Designing a minibinder for an Actinomycetospora PAS domain

The target is a PAS domain-containing protein from Actinomycetospora, possibly just one domain of it.

Target sequence: MITSRDLAAIPRDTAGTLVDPVGAGRPVETALLDGAGVVVWVDDAWVAFCRANGGDPARAGIGCSYLALCDAAAATDRHSAIVASAIRAALRGDLPAPARIEVPCDAPTHPRVFDVLVSSRRDDRGRVLGATVTLSETEPAEPLLVSPGPAPPRPPTPRGCAGRPC

Starting binder: GYSFSPDYRYYRFILFPYFILYNPGLLSEENLKNIKKYYEEGLEILEKELKNFNPKDYSKKTAKKKKEEIEYRLKVARKILKIIR

Predicted starting complex, target first:
């Protein structure tokens, strides 16, 4: 839930609310998390990214626990585990500067790599209100990139288990 | 529940409101339909790229890498589409 305190603290809490630290007009997608790691606000670029990638733009994640999503993916994706750890550190006030995590996240037809910044959101007294997560697409490190790097350790995928939660 | 192979780097959190795709018990049927369409469109593009691939348009080394990348992405898209009902 977005509160007036959360909104009032946005400009003061973090460099993560600053726009466009990367080159020429590339979108920067921002979400604000509360003290429990729940998404309470997203910007227009986040909604646009959500729409372009098959998501539900009406909610775009608002009301969902970002930490729970990362934890659910962490068994099969080490990058999700790293982001969850950064968010927890941000919520504890243990990040001296924004954590920057490079995350490959391909489209079906081409590679994509994102810089994910995680920072603490703080009020005027320095108390942690929550966290800021920003996403910014970067160029892949290798222009003639071959196969993607090794996937995270393989989850135990049951054969023939398709469709429903087990 | 649904489970996904770790070979699918698509399930990283950058599609974050929707990386639940890779843990699909958390997605609505409408979200799954939209994601399925997204991968179906990608599959069509990749199939066309492979069909039209001419190794003589590239050096031998570049041609091999290009074809392997297309084939890898086809394999991944097909796996994703099998998991999504």
């Amino acid at each position: 839930m977005i509160t007036s305190r959360d909104l009032a603290a946005i400009p003061r809490d973090t460099a993560g609310t600053l726009v466009d630290p990367v080159g020429a007009g590339r979108p920067v997608e921002t979400a604000l998390l509360d003290g429990a790691g729940v998404v309470v606000w997203v910007d227009d670029a986040w909604v646009a990214f959500c729409r372009a990638n098959g998501g539900d733009p009406a909610r775009a994640g608002i009301g969902c626990s970002y930490l729970a999503l990362c934890d659910a993916a962490a068994a099969t994706d080490r990058h999700s585990a790293i982001v969850a750890s950064a968010i927890r550190a941000a919520l504890r006030g243990d990040l001296p500067a924004p954590a920057r995590i490079e995350v490959p996240c391909d489209a079906p037809t081409h590679p994509r790599v994102f810089d994910v910044l995680v920072s603490s959101r703080r009020d005027d007294r320095g108390r942690v209100l929550g966290a800021t997560v920003t996403l910014s697409e970067t160029e892949p490190a290798e222009p003639l990139l071959v196969s993607p790097g090794p996937a995270p350790p393989r989850p135990p995928t049951p054969r023939g288990c398709a469709g429903r939660p087990c | 529940g649904y489970s996904f192979s770790p070979d699918y780097r698509y399930y990283r959190f950058i599609l974050f409101p929707y990386f639940i795709l890779y843990n699909p018990g958390l997605l609505s049927e409408e979200n799954l339909k939209n994601i399925k369409k997204y991968y179906e469109e990608g599959l069509e593009i990749l199939e066309k790229e492979l069909k039209n691939f001419n190794p003589k348009d590239y050096s031998k080394k570049t041609a091999k890498k290009k074809k392997e990348e297309i084939e890898y992405r086809l394999k991944v898209a097909r796996k994703i589409l099998k998991i999504i009902r």

Every structure and binding outcome here is a computational prediction, not a measurement.

Does N31G weaken or strengthen binding to the target? Prediction: it strengthens it. The starting binder has no reliably placed binding mode. With glycine at this spot in its second helix, it settles, and Gly31 grazes the target's Gly54, Gly55 and Asp56. Removing the side chain may let the helix approach that loop. This variant becomes the template for further edits.

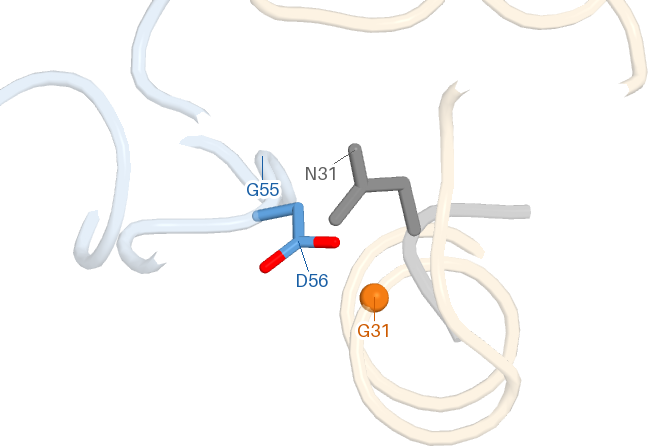
N31G beside the target's Gly55 and Asp56, with the old side chain gray, the new one orange and target residues blue. Each close-up shows one of several predicted models, with close polar atoms joined by dashes; only those that persist from model to model count as bonds in the text.

What's the likely effect of R12Q+F13I+K65R? Prediction: a loss in binding. The template's loop residue Arg12 forms a salt bridge with the target's Asp77 and hydrogen bonds to His79 and the Pro104 backbone. Beside it, binder Phe13 rests against the target's Phe49, Cys105, Phe114 and Leu135, while binder Lys65 has no lasting contact. The variant cannot be placed reliably, plausibly because it gives up both a charge and a large hydrophobic ring.

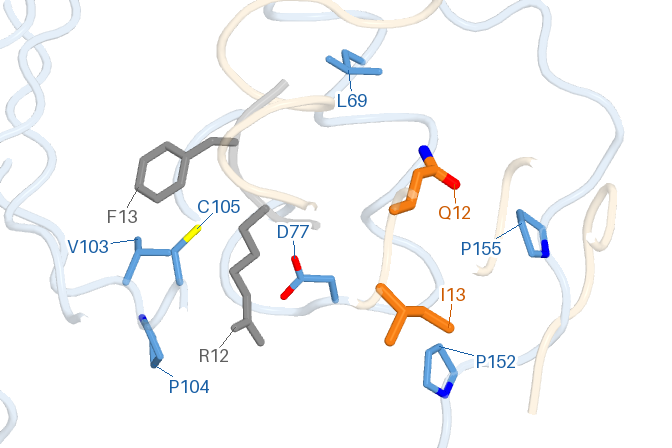
R12Q+F13I overlaid on the template's pose, near the target's Asp77, Val103, Pro104 and Cys105.

How does P17A stack up against the template? Prediction: behind it on binding. Pro17, in the binder's first helix, has no consistent target contact, yet alanine leaves the binding mode uncertain. Contacts don't explain this; proline's rigidity may help shape the backbone.

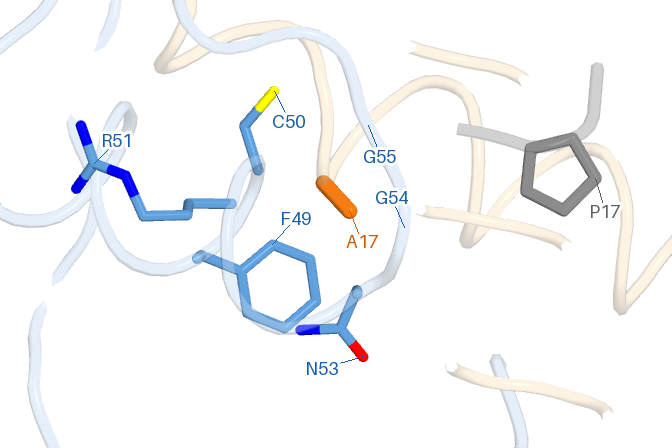
P17A overlaid on the template's pose, near the target's Phe49, Cys50 and Asn53.

Does F16L+E69Y strengthen or weaken binding? Prediction: it weakens it greatly. In the template, first-helix Phe16 has no steady partner, and third-helix Glu69 only brushes the target's Leu144. The variant loses any dependable placement, which such sparse contacts cannot explain.

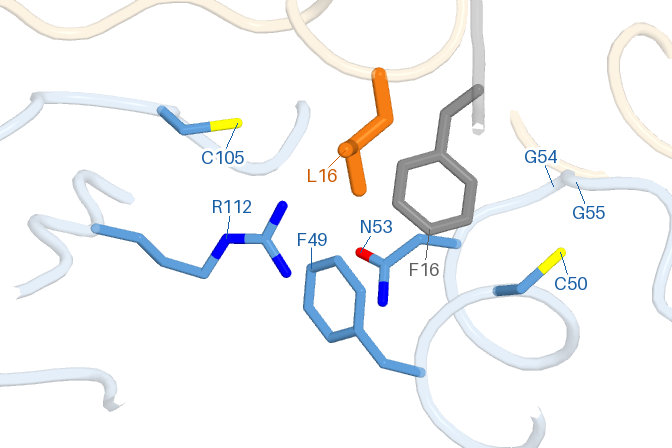
F16L overlaid on the template's pose, near the target's Phe49, Asn53 and Cys105.

What is Y10F+F13P+I35S likely to do? Prediction: improve binding. The binder shifts, with Pro13 meeting the target's Leu69 and Ala73. Binder Leu15 now occupies much of Phe13's former site, against the target's Cys105, Phe114 and Leu135, while binder Ile14 reaches the target's Val83 and hydrogen-bonds through its backbone to Tyr66. Binder Phe10 stays against the target's Asp106 and Pro108, and binder Ser35 hydrogen-bonds to the target's Gly54 backbone. The loop's new fit may be the benefit, though no edit is tested alone. All three enter the template.

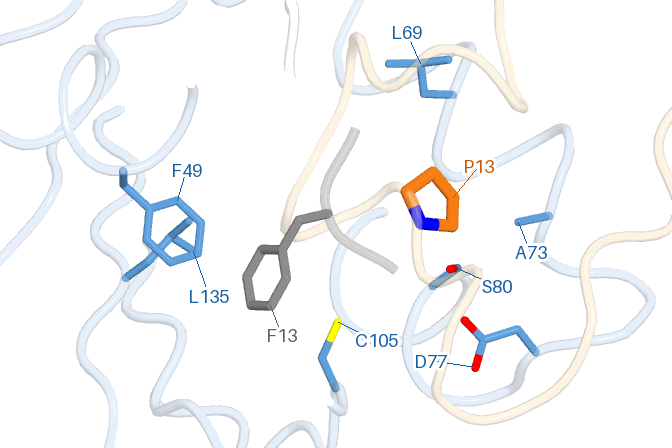
F13P among the target's Phe49, Leu69, Ala73 and Cys105.

Where does F10Y+L15W stand against the template? Prediction: far behind on binding. The binder adopts a different pose, in which its restored Tyr10 has no stable contact and its Trp15 lies against the target's Thr76. Tryptophan may be too bulky for leucine's hydrophobic site, although the tyrosine could also contribute.

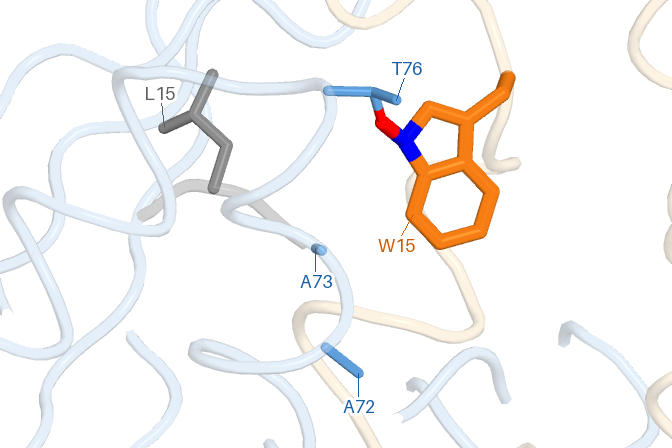
L15W near the target's Ala72, Ala73 and Thr76, with the old binder overlaid on the new pose.

Is binding stronger or weaker with P6S+E30K+I45R? Prediction: weaker. In the binder's second helix, Glu30 forms a salt bridge with the target's Arg51 and touches Pro57; lysine does neither. Binder position 45 still meets the target's Thr109, and position 6 stays out of contact. Reversing the charge is a plausible cause, and as the pose shifts, new contacts with the target's Cys50 and Cys64 apparently fail to compensate.

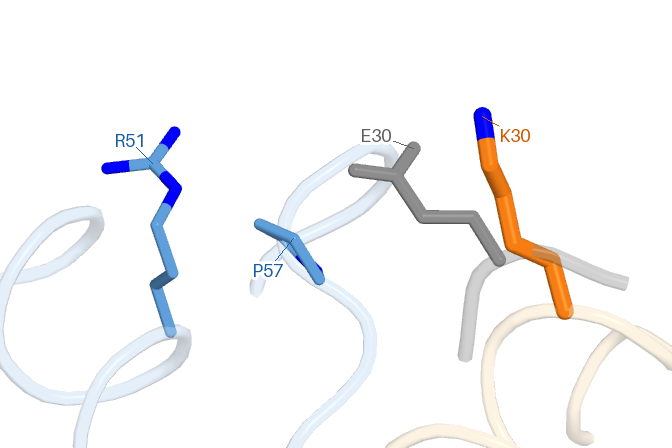
E30K beside the target's Arg51 and Pro57.

What effect should R12N+S28R have? Prediction: a large loss in binding. Asparagine is too short and uncharged to reproduce binder Arg12's links to the target's Asp77, His79 and Pro104. In another binder loop, Ser28 hydrogen-bonds to the target's Asp56 through both side chain and backbone, a close fit that arginine may disrupt despite its attractive charge. No reliable binding mode emerges, and either edit could be responsible.

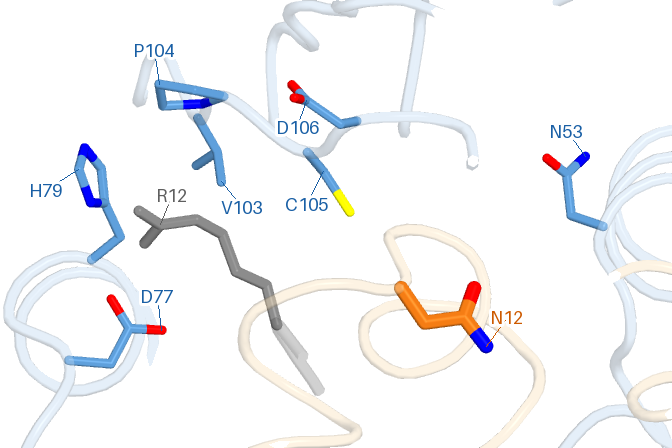
R12N overlaid on the template's pose, near the target's Asp77, His79 and Pro104.

How does R12P+L27N compare with the template? Prediction: it trails on binding. Binder Pro12 touches the target's Asp77 but offers no charge or hydrogen-bond donor. Binder Leu27 had leaned on the target's Asp56, whereas Asn27 just skims Arg59. The pose shifts, and the binder's Arg9 and Phe10 let go of the target's Asp106. Each replacement of binder Arg12 has accompanied a predicted loss, suggesting it matters, though other edits always came along.

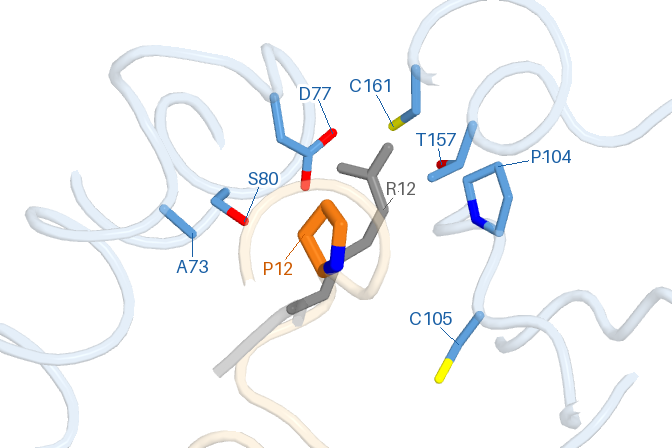
R12P near the target's Asp77, Pro104 and Cys105.

Does I14F+E49R loosen or tighten binding? Prediction: it tightens it. Binder Phe14 keeps the backbone hydrogen bond to the target's Tyr66 and sits among Tyr66, Cys70, Ser80, Val83 and Val103, perhaps filling this largely hydrophobic pocket better than isoleucine. In the binder's second helix, Glu49 had no regular partner, but Arg49 can donate a hydrogen bond to the target's Thr109 backbone. Binder Ser35 drops its bond to the target's Gly54. Either edit may help, and both are kept.

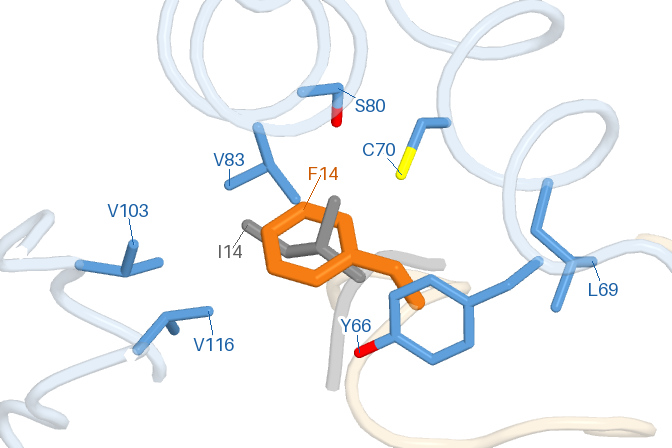
I14F among the target's Tyr66, Cys70, Val83 and Val103.

What's the likely result of I20S+G25E+G42A? Prediction: a gain in binding. Binder positions 20 and 25 have no persistent target contact before or after. In the second helix, Gly42 only grazed the target's Pro108 and Thr109, whereas Ala42 sets a methyl group against Pro108. Alanine also favors helices, so it is a reasonable, though untested, explanation. The template takes all three.

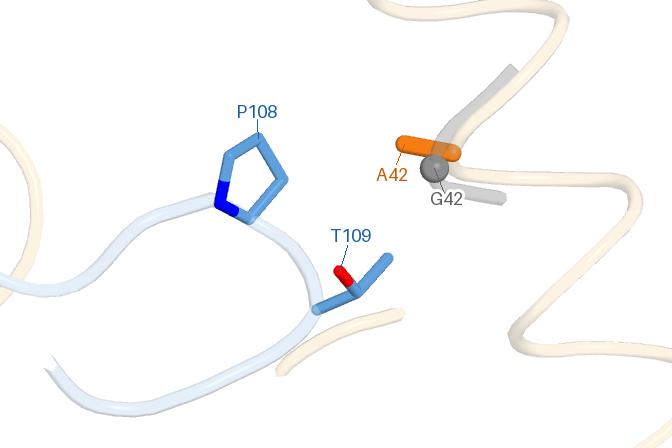
G42A beside the target's Pro108 and Thr109.

How does R9I+I45V+R73F measure up to the template? Prediction: far behind on binding. The binder's loop Arg9 and third-helix Arg73 both form salt bridges with the target's Asp106, and Arg73 also hydrogen-bonds to the target backbone at Ala107 and Pro108. Ile9 loses contact, while Phe73 lies along that target loop but cannot make those polar bonds. Binder Val45 keeps touching the target's Thr109. The pose shifts, and leaving the aspartate without these partners probably costs most.

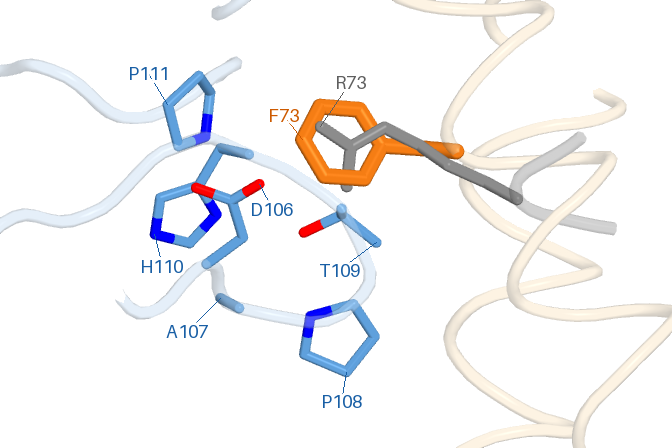
R73F along the target's loop from Asp106 to Pro111.

Does Y38K+R49E weaken or strengthen binding? Prediction: it weakens it. From the binder's second helix, Tyr38 spans the target's Ala52, Asn53, Gly54 and Pro108, hydrogen-bonding to Asn53. The slimmer lysine retains only Ala52 and Gly54. Restoring binder Glu49 also removes the hydrogen bond to the target's Thr109, so both edits may contribute.

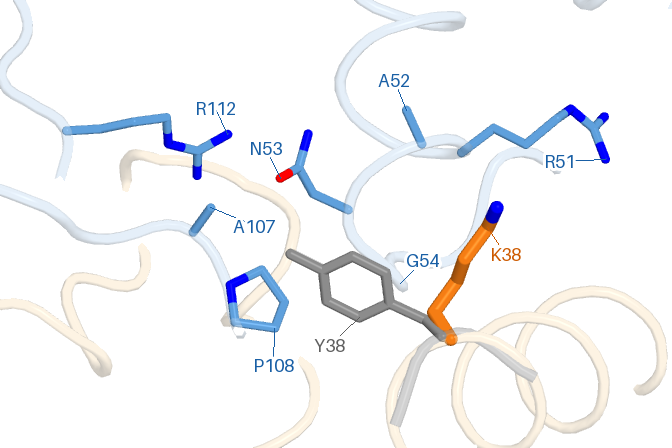
Y38K near the target's Ala52, Asn53, Gly54 and Pro108.

What is K61E likely to change? Prediction: no real change in binding. Neither residue at this position in the binder's third helix holds a target contact, which may be why the charge reversal is tolerated, even though contacts with the target's Ala73 and Asn53 lapse elsewhere. The template keeps lysine.

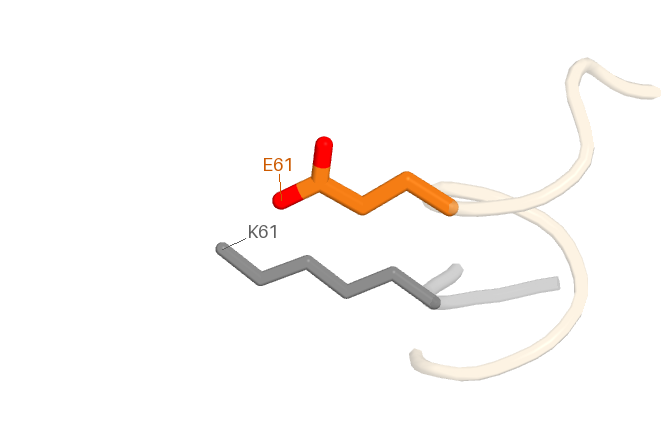
K61E, with no target residue close enough to draw.

How does F16P stack up against the template? Prediction: ahead on binding. Binder Phe16 by now touches the target's Phe49, Asn53 and Cys105. Pro16 instead nestles against Trp46, Phe49, Cys50 and Leu135, and a shift brings binder Pro17 onto the target's Phe49, Cys50 and Asn53, while binder Pro13 leaves the target's Leu69. Proline's compact, rigid ring may seat the first helix more snugly. This edit is kept.

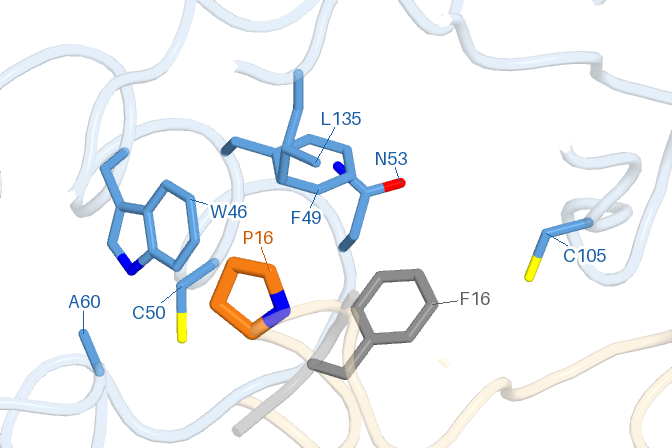
F16P among the target's Trp46, Phe49, Cys50 and Leu135.

The best design overall carries N31G+Y10F+F13P+I35S+I14F+E49R+I20S+G25E+G42A+F16P. It has a confidently modelled interface and is predicted to bind far better than the start.

Final binder: GYSFSPDYRFYRPFLPPYFSLYNPELLSEEGLKNSKKYYEEALEILEKRLKNFNPKDYSKKTAKKKKEEIEYRLKVARKILKIIR

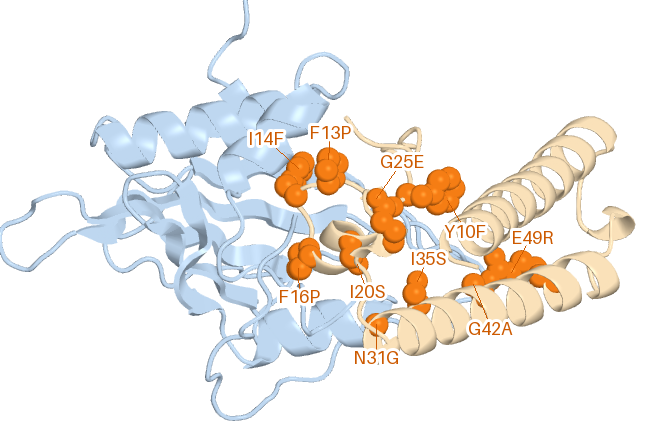
The final complex, with the target pale blue, the binder pale orange and side chains changed from the start as orange spheres.

So what does this target want? The predictions favor a hydrophobic stretch on the binder: Phe14 in the pocket around the target's Tyr66 and Val83, medium-sized Leu15 against its Phe114 and Leu135, and rigid Pro16 and Pro17 against its Phe49 and Cys50. Around this, they favor binder arginines, at 12 for the target's Asp77, at 9 and 73 for its Asp106, and at 49 for its Thr109 backbone. Small binder residues seem to suit close approaches, with Ser28 and Gly31 near the target's Asp56 and Ala42 against its Pro108, while binder Tyr38 supplies both a broad ring and a hydrogen bond to the target's Asn53.

The predictions disfavor removing those arginines, replacing binder Pro17 with alanine, and placing tryptophan at binder position 15, arginine at 28, or lysine at 30 or 38. Apart from the Pro17 result, these cautions come from combined edits, so the blame on any one position is an inference.